# Side-chain requirements of a nanobody designed against CutA

The target is the divalent-cation tolerance protein CutA from Cyanobacteriota. The site addressed by the binder, a nanobody, spans helices, strands and loops, and presents both side chains and exposed backbone.

Target sequence: MADNAILALTTEANQALAEQLATALLERELAACVALKPVHSLYRWQGRIERSDEVQILIKSHPACGAALEEAVHSLHSYSTPQWLVWSAQAGEAYAAWMSECCAIS

Starting nanobody sequence: QVQLVESGGGLVQPGGSLRLSCAASGFTLSSYSMTWVRQAPGKGPEWIAVILRSGSTFRTDSTKGRFTISRDNAKNTLYLQMTSLKPEDTALYYCAHGGFHGQYLDYRGPGTQVTVSS

Folding the sequences together gives this model.
Amino acid sequence: MADNAILALTTEANQALAEQLATALLERELAACVALKPVHSLYRWQGRIERSDEVQILIKSHPACGAALEEAVHSLHSYSTPQWLVWSAQAGEAYAAWMSECCAIS
Amino acid sequence: QVQLVESGGGLVQPGGSLRLSCAASGFTLSSYSMTWVRQAPGKGPEWIAVILRSGSTFRTDSTKGRFTISRDNAKNTLYLQMTSLKPEDTALYYCAHGGFHGQYLDYRGPGTQVTVSS
């Protein structure tokens, strides 16, 4: 069975910015579901380990939306260099059908 | 080569207004999400407002809608319009483009001081 979903992971600076991004993606029909979760990130920066409280954003969408989704997130994200990790997945058939109804496929 | 230079700060009485400017050179402002940040003495940096590459804007709730970010792409300049200023708004204000994870320290100007005092 071919992969019928994509998952994308990014992170915003706070809940309000994460909700604005998620809402915009849903309104543009570029995602079916966006899950938000508080996260404490540790990362390397200029030879040091830095820490930030952020909001993790998991985007669930149709494979046909991949390019448009990436472009939209880039334009709507508050970070200049946002995290962007994407992978394909197999969704259960009923869930995939629902996702296809939610996403603008052209 | 890449520079951000803020201006427009100063001493103002409570209830007053200021417009801060941030002139960019060496890069195109509209290619980045641009942010105003303030830092009061002895405190960490506080994010104030962002204008996204799309042109959409967002601002912190802590200023209660009194500050508005904008940009003029033809002049490559970012603005912060501040109204109804209060003593707690006293801080060094600087513009930045964050790299990733919201790091502003290496992609900012020197700042412009805003002091709100009667």

Residues are numbered sequentially along each chain, not by an antibody scheme. All structures and binding effects described here are computed rather than measured. Each trial makes one mutation in the best design so far and is judged against that design.

## 1. Tyr104Trp

Tyr104Trp, in CDR3, is predicted to boost binding greatly. The tyrosine has no stable contact with CutA, whereas tryptophan rests against target Ala13, suggesting that the larger ring bridges a gap. Other contacts shift and may contribute: binder His97, for example, gains a hydrogen bond to target Ser80, while binder Gln103 loses one to target Tyr43. The mutation is carried forward.

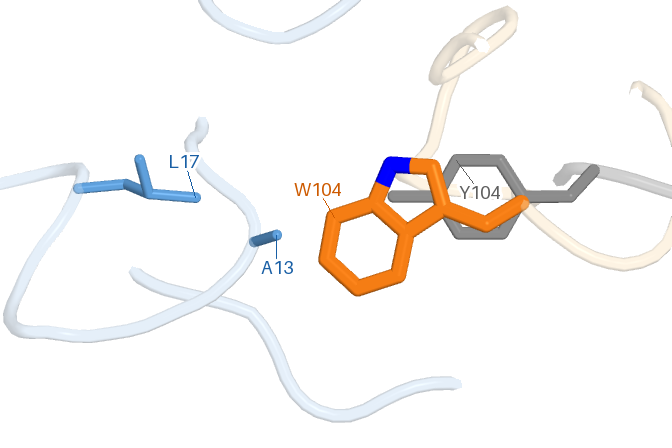
Tyr104Trp near target Ala13 and Leu17, with the old side chain gray, the new one orange and target residues blue. Only one of the repeated predictions is pictured each time, with dashes for its possible hydrogen bonds; some don't hold up in repeat predictions, and the text doesn't count them.

## 2. Leu52Gln

In CDR2, Leu52Gln is predicted to diminish binding. Leucine lies against target Leu76 and Ser78; glutamine still touches Leu76 and hydrogen-bonds to its backbone, but loses Ser78. The new bond may not repay the cost of removing water from a polar amide. Leucine stays.

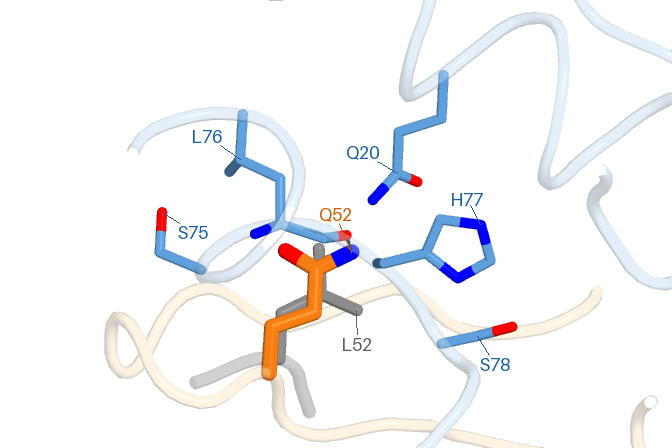
Leu52Gln with target Leu76, Ser78 and nearby residues.

## 3. Tyr32Asn

Predicted binding is essentially unchanged by Tyr32Asn in CDR1. The tyrosine's packing against target Ser80 gives way to a hydrogen bond with the same residue, apparently an even exchange. Tyrosine is retained.

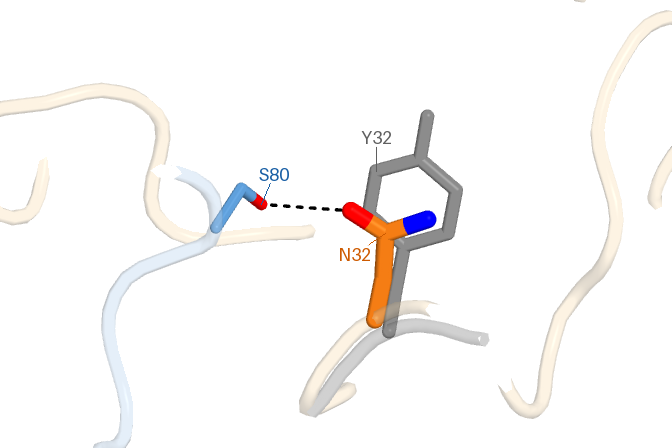
Tyr32Asn beside target Ser80.

## 4. His101Lys

The CDR3 mutation His101Lys is predicted to diminish binding sharply and is set aside. Histidine contacts target Tyr43 and Glu54, hydrogen-bonding to the latter. Lysine keeps the Tyr43 contact and forms a salt bridge with that glutamate. Charge pairing thus seems a poor substitute for the compact ring, perhaps because a flexible, charged chain is costly to order and desolvate.

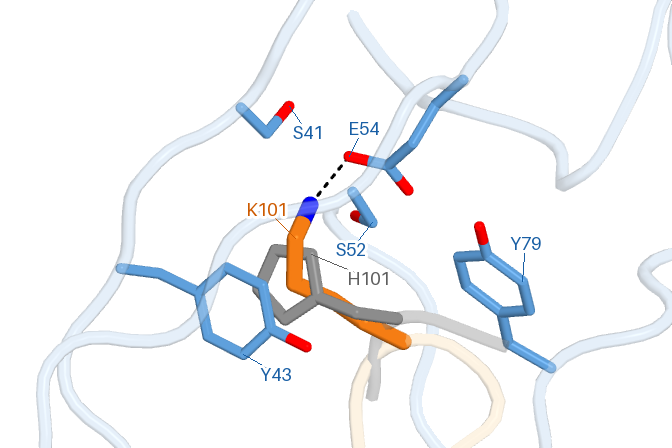
His101Lys with target Tyr43, Glu54 and their neighbours.

## 5. Arg53Gln

Arg53Gln, in CDR2, is predicted to diminish binding severely. Arginine hydrogen-bonds to the backbone of target His74, Tyr79 and Ser80 and lies against His74, Ser75 and Ser80, a role suited to its long reach and branched donor group. The glutamine variant cannot be placed reliably on CutA, so its contacts are unknown. Arginine remains.

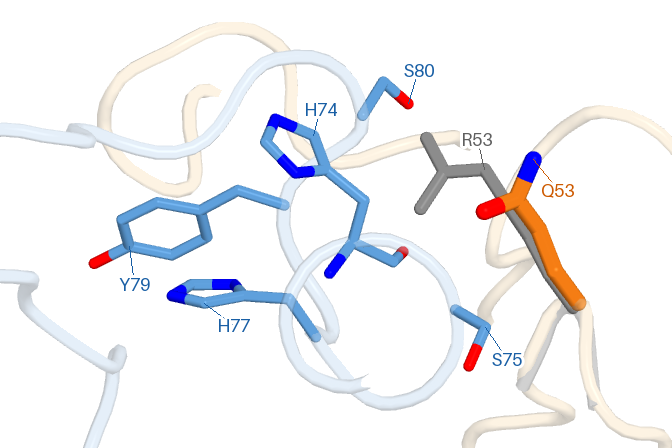
Arg53Gln with target His74, Ser75, Tyr79 and Ser80.

## 6. Ser54Glu

Ser54Glu, also in CDR2, leaves predicted binding about where it was. Both residues touch target Ser75 and bond to it backbone to backbone. Glutamate adds a salt bridge to target Arg28 and contact with Leu76, but competition with water may cancel these gains. Serine is kept.

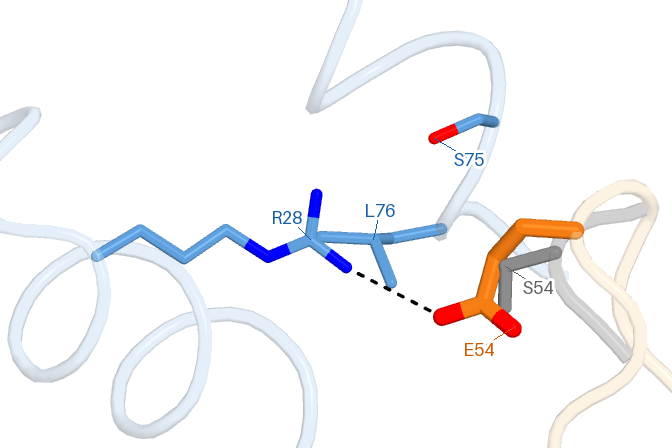
Ser54Glu with target Arg28, Ser75 and Leu76.

## 7. Gly102Val

With Gly102Val in CDR3, binding is predicted to diminish greatly. Glycine only grazes target Tyr79, and the valine variant yields no dependable arrangement of the complex. The loop may need glycine's small size or backbone freedom, although the contacts cannot establish either. Glycine stays.

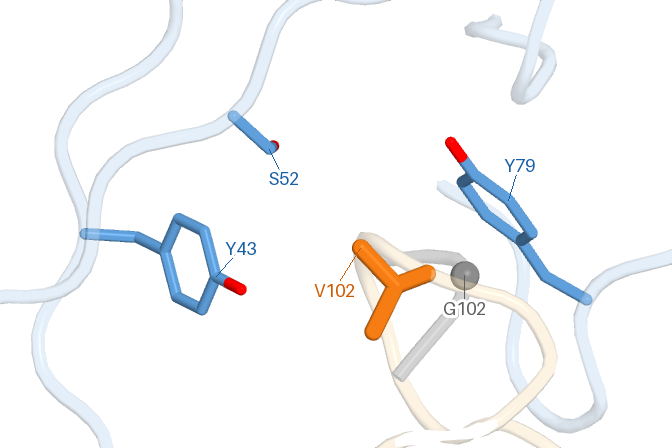
Gly102Val with target Tyr43, Ser52 and Tyr79.

## 8. Asp106Leu

Asp106Leu, late in CDR3, is predicted to diminish binding and is not adopted. Aspartate hydrogen-bonds to target Trp45, whereas leucine merely leans against it. Among several accompanying shifts, binder Gln103 loses contact with that tryptophan and binder Tyr32 with target Ser80. A polar acceptor seems to suit this position better than a hydrocarbon of similar shape.

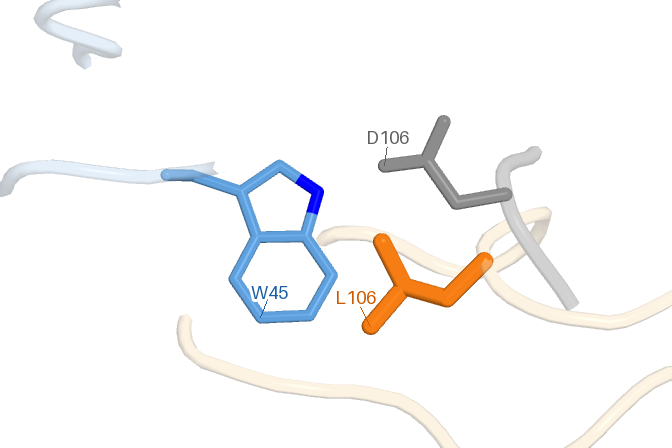
Asp106Leu beside target Trp45.

## 9. Phe58Val

Phe58Val, in CDR2, is predicted to boost binding. In the best design so far, phenylalanine touches only target Gln20, while valine reaches both Leu17 and Gln20. The smaller side chain plausibly sits more snugly against this helix. Binder Arg53 also gains a backbone hydrogen bond with target Ser75, though that bond appears in variants without any improvement too. Valine is carried forward.

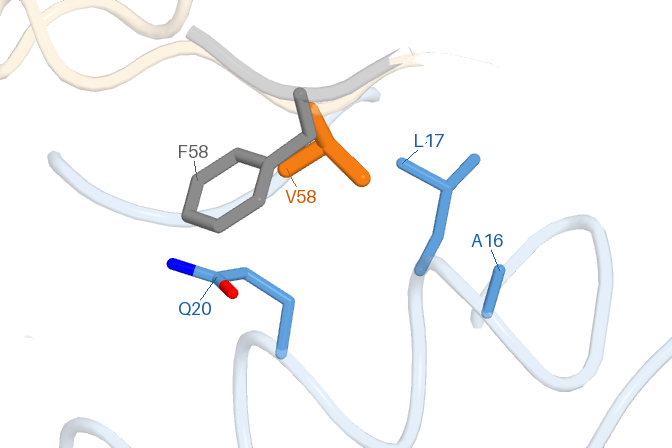
Phe58Val with target Ala16, Leu17 and Gln20.

## 10. Gln103Arg

The CDR3 mutation Gln103Arg is predicted to boost binding and joins the best design so far. Glutamine contacts only target Trp45. Arginine extends across target Tyr43, Trp45 and Glu50, hydrogen-bonding to the tyrosine and forming a salt bridge with the glutamate. Its flat, positive end suits such aromatic and acidic surroundings, apparently enough to outweigh repulsion from nearby target Arg48.

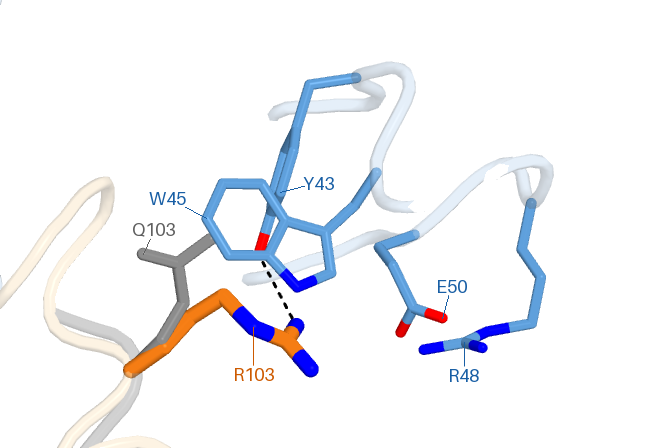
Gln103Arg with target Tyr43, Trp45, Arg48 and Glu50.

## 11. His101Ile

His101Ile is predicted to diminish binding steeply. Isoleucine forms a backbone hydrogen bond with target Thr81 but gives up histidine's contact with target Tyr43 and its bond to Glu54. Other contacts rearrange, including loss of the bond between binder His97 and target Ser80. Together with the lysine result, this suggests a need for both histidine's shape and its polarity. Histidine remains.

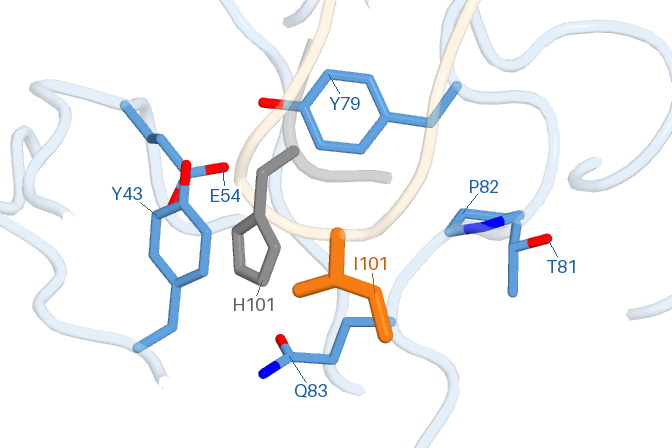
His101Ile with target Tyr43, Glu54, Thr81 and nearby residues.

## 12. Ser33Trp

In CDR1, Ser33Trp is predicted to diminish binding drastically. Serine hydrogen-bonds to the backbone of target His77 and nestles against Ser78. No trustworthy placement emerges for the tryptophan variant; a likely reason is that its bulk cannot fit so near the target loop. Serine is retained.

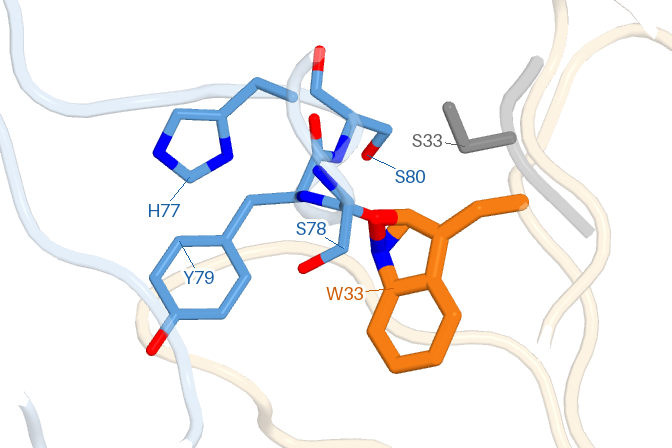
Ser33Trp with target His77, Ser78, Tyr79 and Ser80.

## 13. Tyr32Phe

Tyr32Phe is predicted to be roughly neutral and is not taken up. Either ring rests against target Ser80, so the hydroxyl appears dispensable. Since asparagine is also tolerated, this CDR1 position seems undemanding.

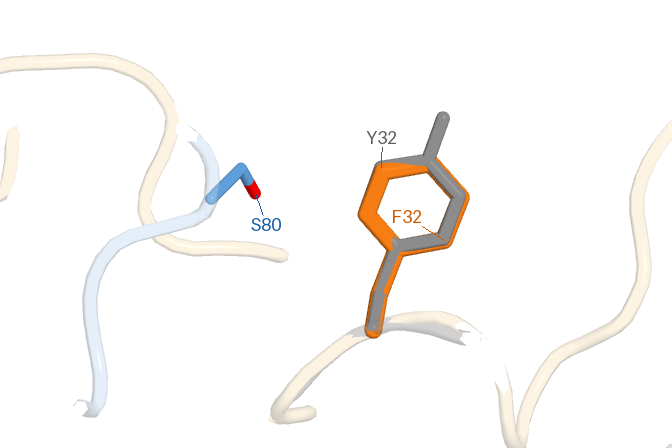
Tyr32Phe beside target Ser80.

## 14. Arg53Asn

Binding is predicted to diminish with Arg53Asn. Asparagine preserves the packing and backbone bond with target Ser75, but loses the hydrogen bonds to the backbone of target His74, Tyr79 and Ser80, along with packing against His74. Although polar, it is probably too short to span these partners. Arginine stays.

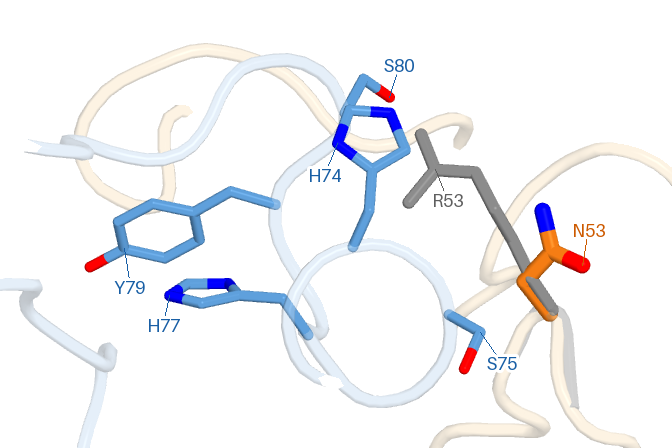
Arg53Asn with target His74, Ser75, Tyr79 and Ser80.

## 15. Phe100Lys

Phe100Lys, in CDR3, is predicted to diminish binding and is dropped. Both side chains contact target Trp45 and Thr81, and the backbone of binder Gly102 even gains a bond to target Tyr79, so the contacts alone do not explain the loss. An aromatic face may complement the target's tryptophan better than a flexible, charged chain.

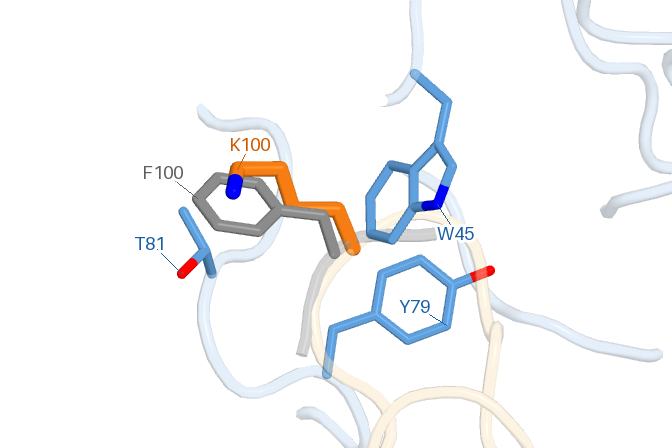
Phe100Lys with target Trp45, Tyr79 and Thr81.

## 16. Arg103Ser

Arg103Ser is predicted to diminish binding greatly. Serine only brushes target Tyr43, forfeiting arginine's hydrogen bond to it, the packing against Trp45 and the salt bridge with Glu50. New packing between binder Asp106 and target Trp45 evidently does not compensate, which suggests that reach across these strands matters. Arginine is kept.

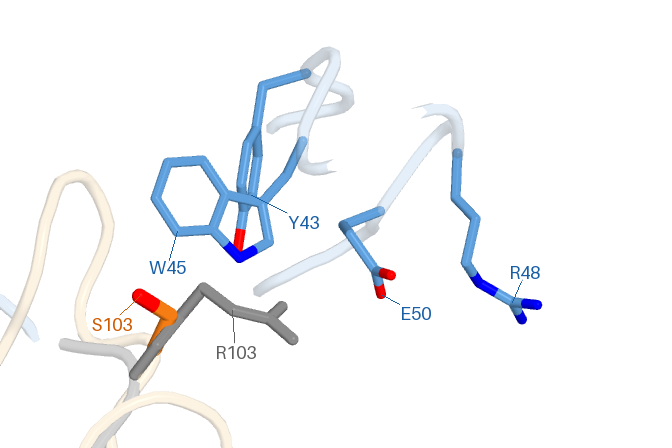
Arg103Ser with target Tyr43, Trp45, Arg48 and Glu50.

## 17. Phe100Trp

Phe100Trp makes little difference to predicted binding. Tryptophan meets target Trp45 and Thr81, as phenylalanine does. Binder Arg53 gains a bond to the backbone of target His77, while binder Arg103 loses its packing against target Glu50. Set beside the lysine result, this suggests that aromatic character counts for more than ring size. Phenylalanine remains.

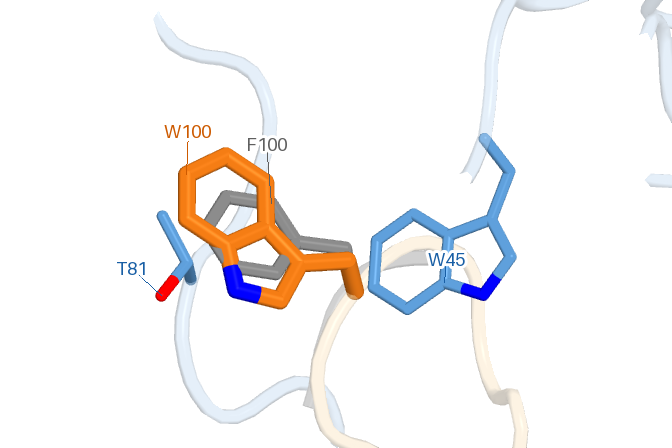
Phe100Trp with target Trp45 and Thr81.

## 18. Arg53Ala

Arg53Ala is predicted to diminish binding severely and is discarded. Alanine keeps the contacts with target Ser75, but its methyl group cannot replace arginine's bonds to the backbone of target His74, Tyr79 and Ser80. Every replacement tried here fares worse, consistent with a need for that network, although the contacts do not explain why asparagine costs less.

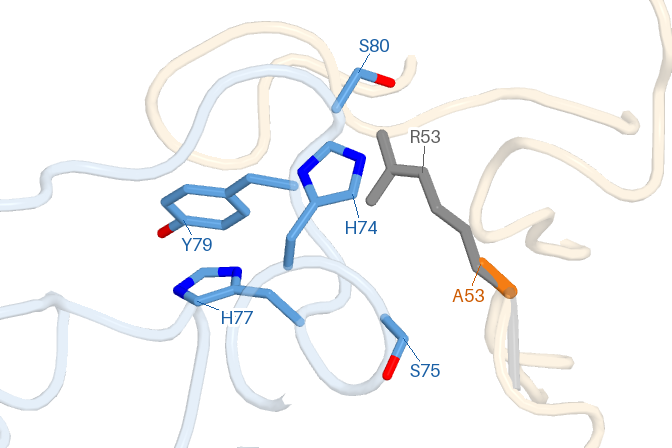
Arg53Ala with target His74, Ser75, Tyr79 and Ser80.

## The final design and the preferences of the site

The best design overall is Phe58Val + Gln103Arg + Tyr104Trp, a combination predicted to boost binding greatly over the starting nanobody.

Final sequence: QVQLVESGGGLVQPGGSLRLSCAASGFTLSSYSMTWVRQAPGKGPEWIAVILRSGSTVRTDSTKGRFTISRDNAKNTLYLQMTSLKPEDTALYYCAHGGFHGRWLDYRGPGTQVTVSS

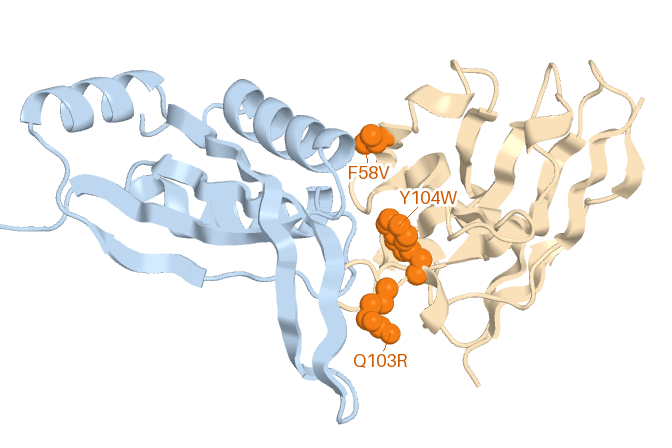
The final complex, with CutA pale blue, the nanobody pale orange and side chains that differ from the start as orange spheres.

Along the target segment from His74 to Thr81, the predictions favor hydrogen bonds to exposed backbone, supplied by the binder's long Arg53 and small Ser33, with nonpolar Leu52 packed alongside. Against the target strands, they favor an aromatic ring at binder position 100, histidine at 101 for target Glu54, arginine at 103 for target Tyr43, Trp45 and Glu50, and an acceptor such as aspartate at 106. Near target Ala13 to Gln20, the preferred size depends on position: a large tryptophan at binder 104, but a compact valine at 58.

Binder positions 32 and 54 accept the alternatives tried without predicted gain. The predictions argue against shortening binder Arg53 or Arg103, adding bulk at Ser33 or Gly102, putting a polar amide at 52 or lysine at 100, and removing the acceptor at 106. They also disfavor trading His101 for a merely charged or hydrophobic side chain, even when the replacement makes a new salt bridge or hydrogen bond.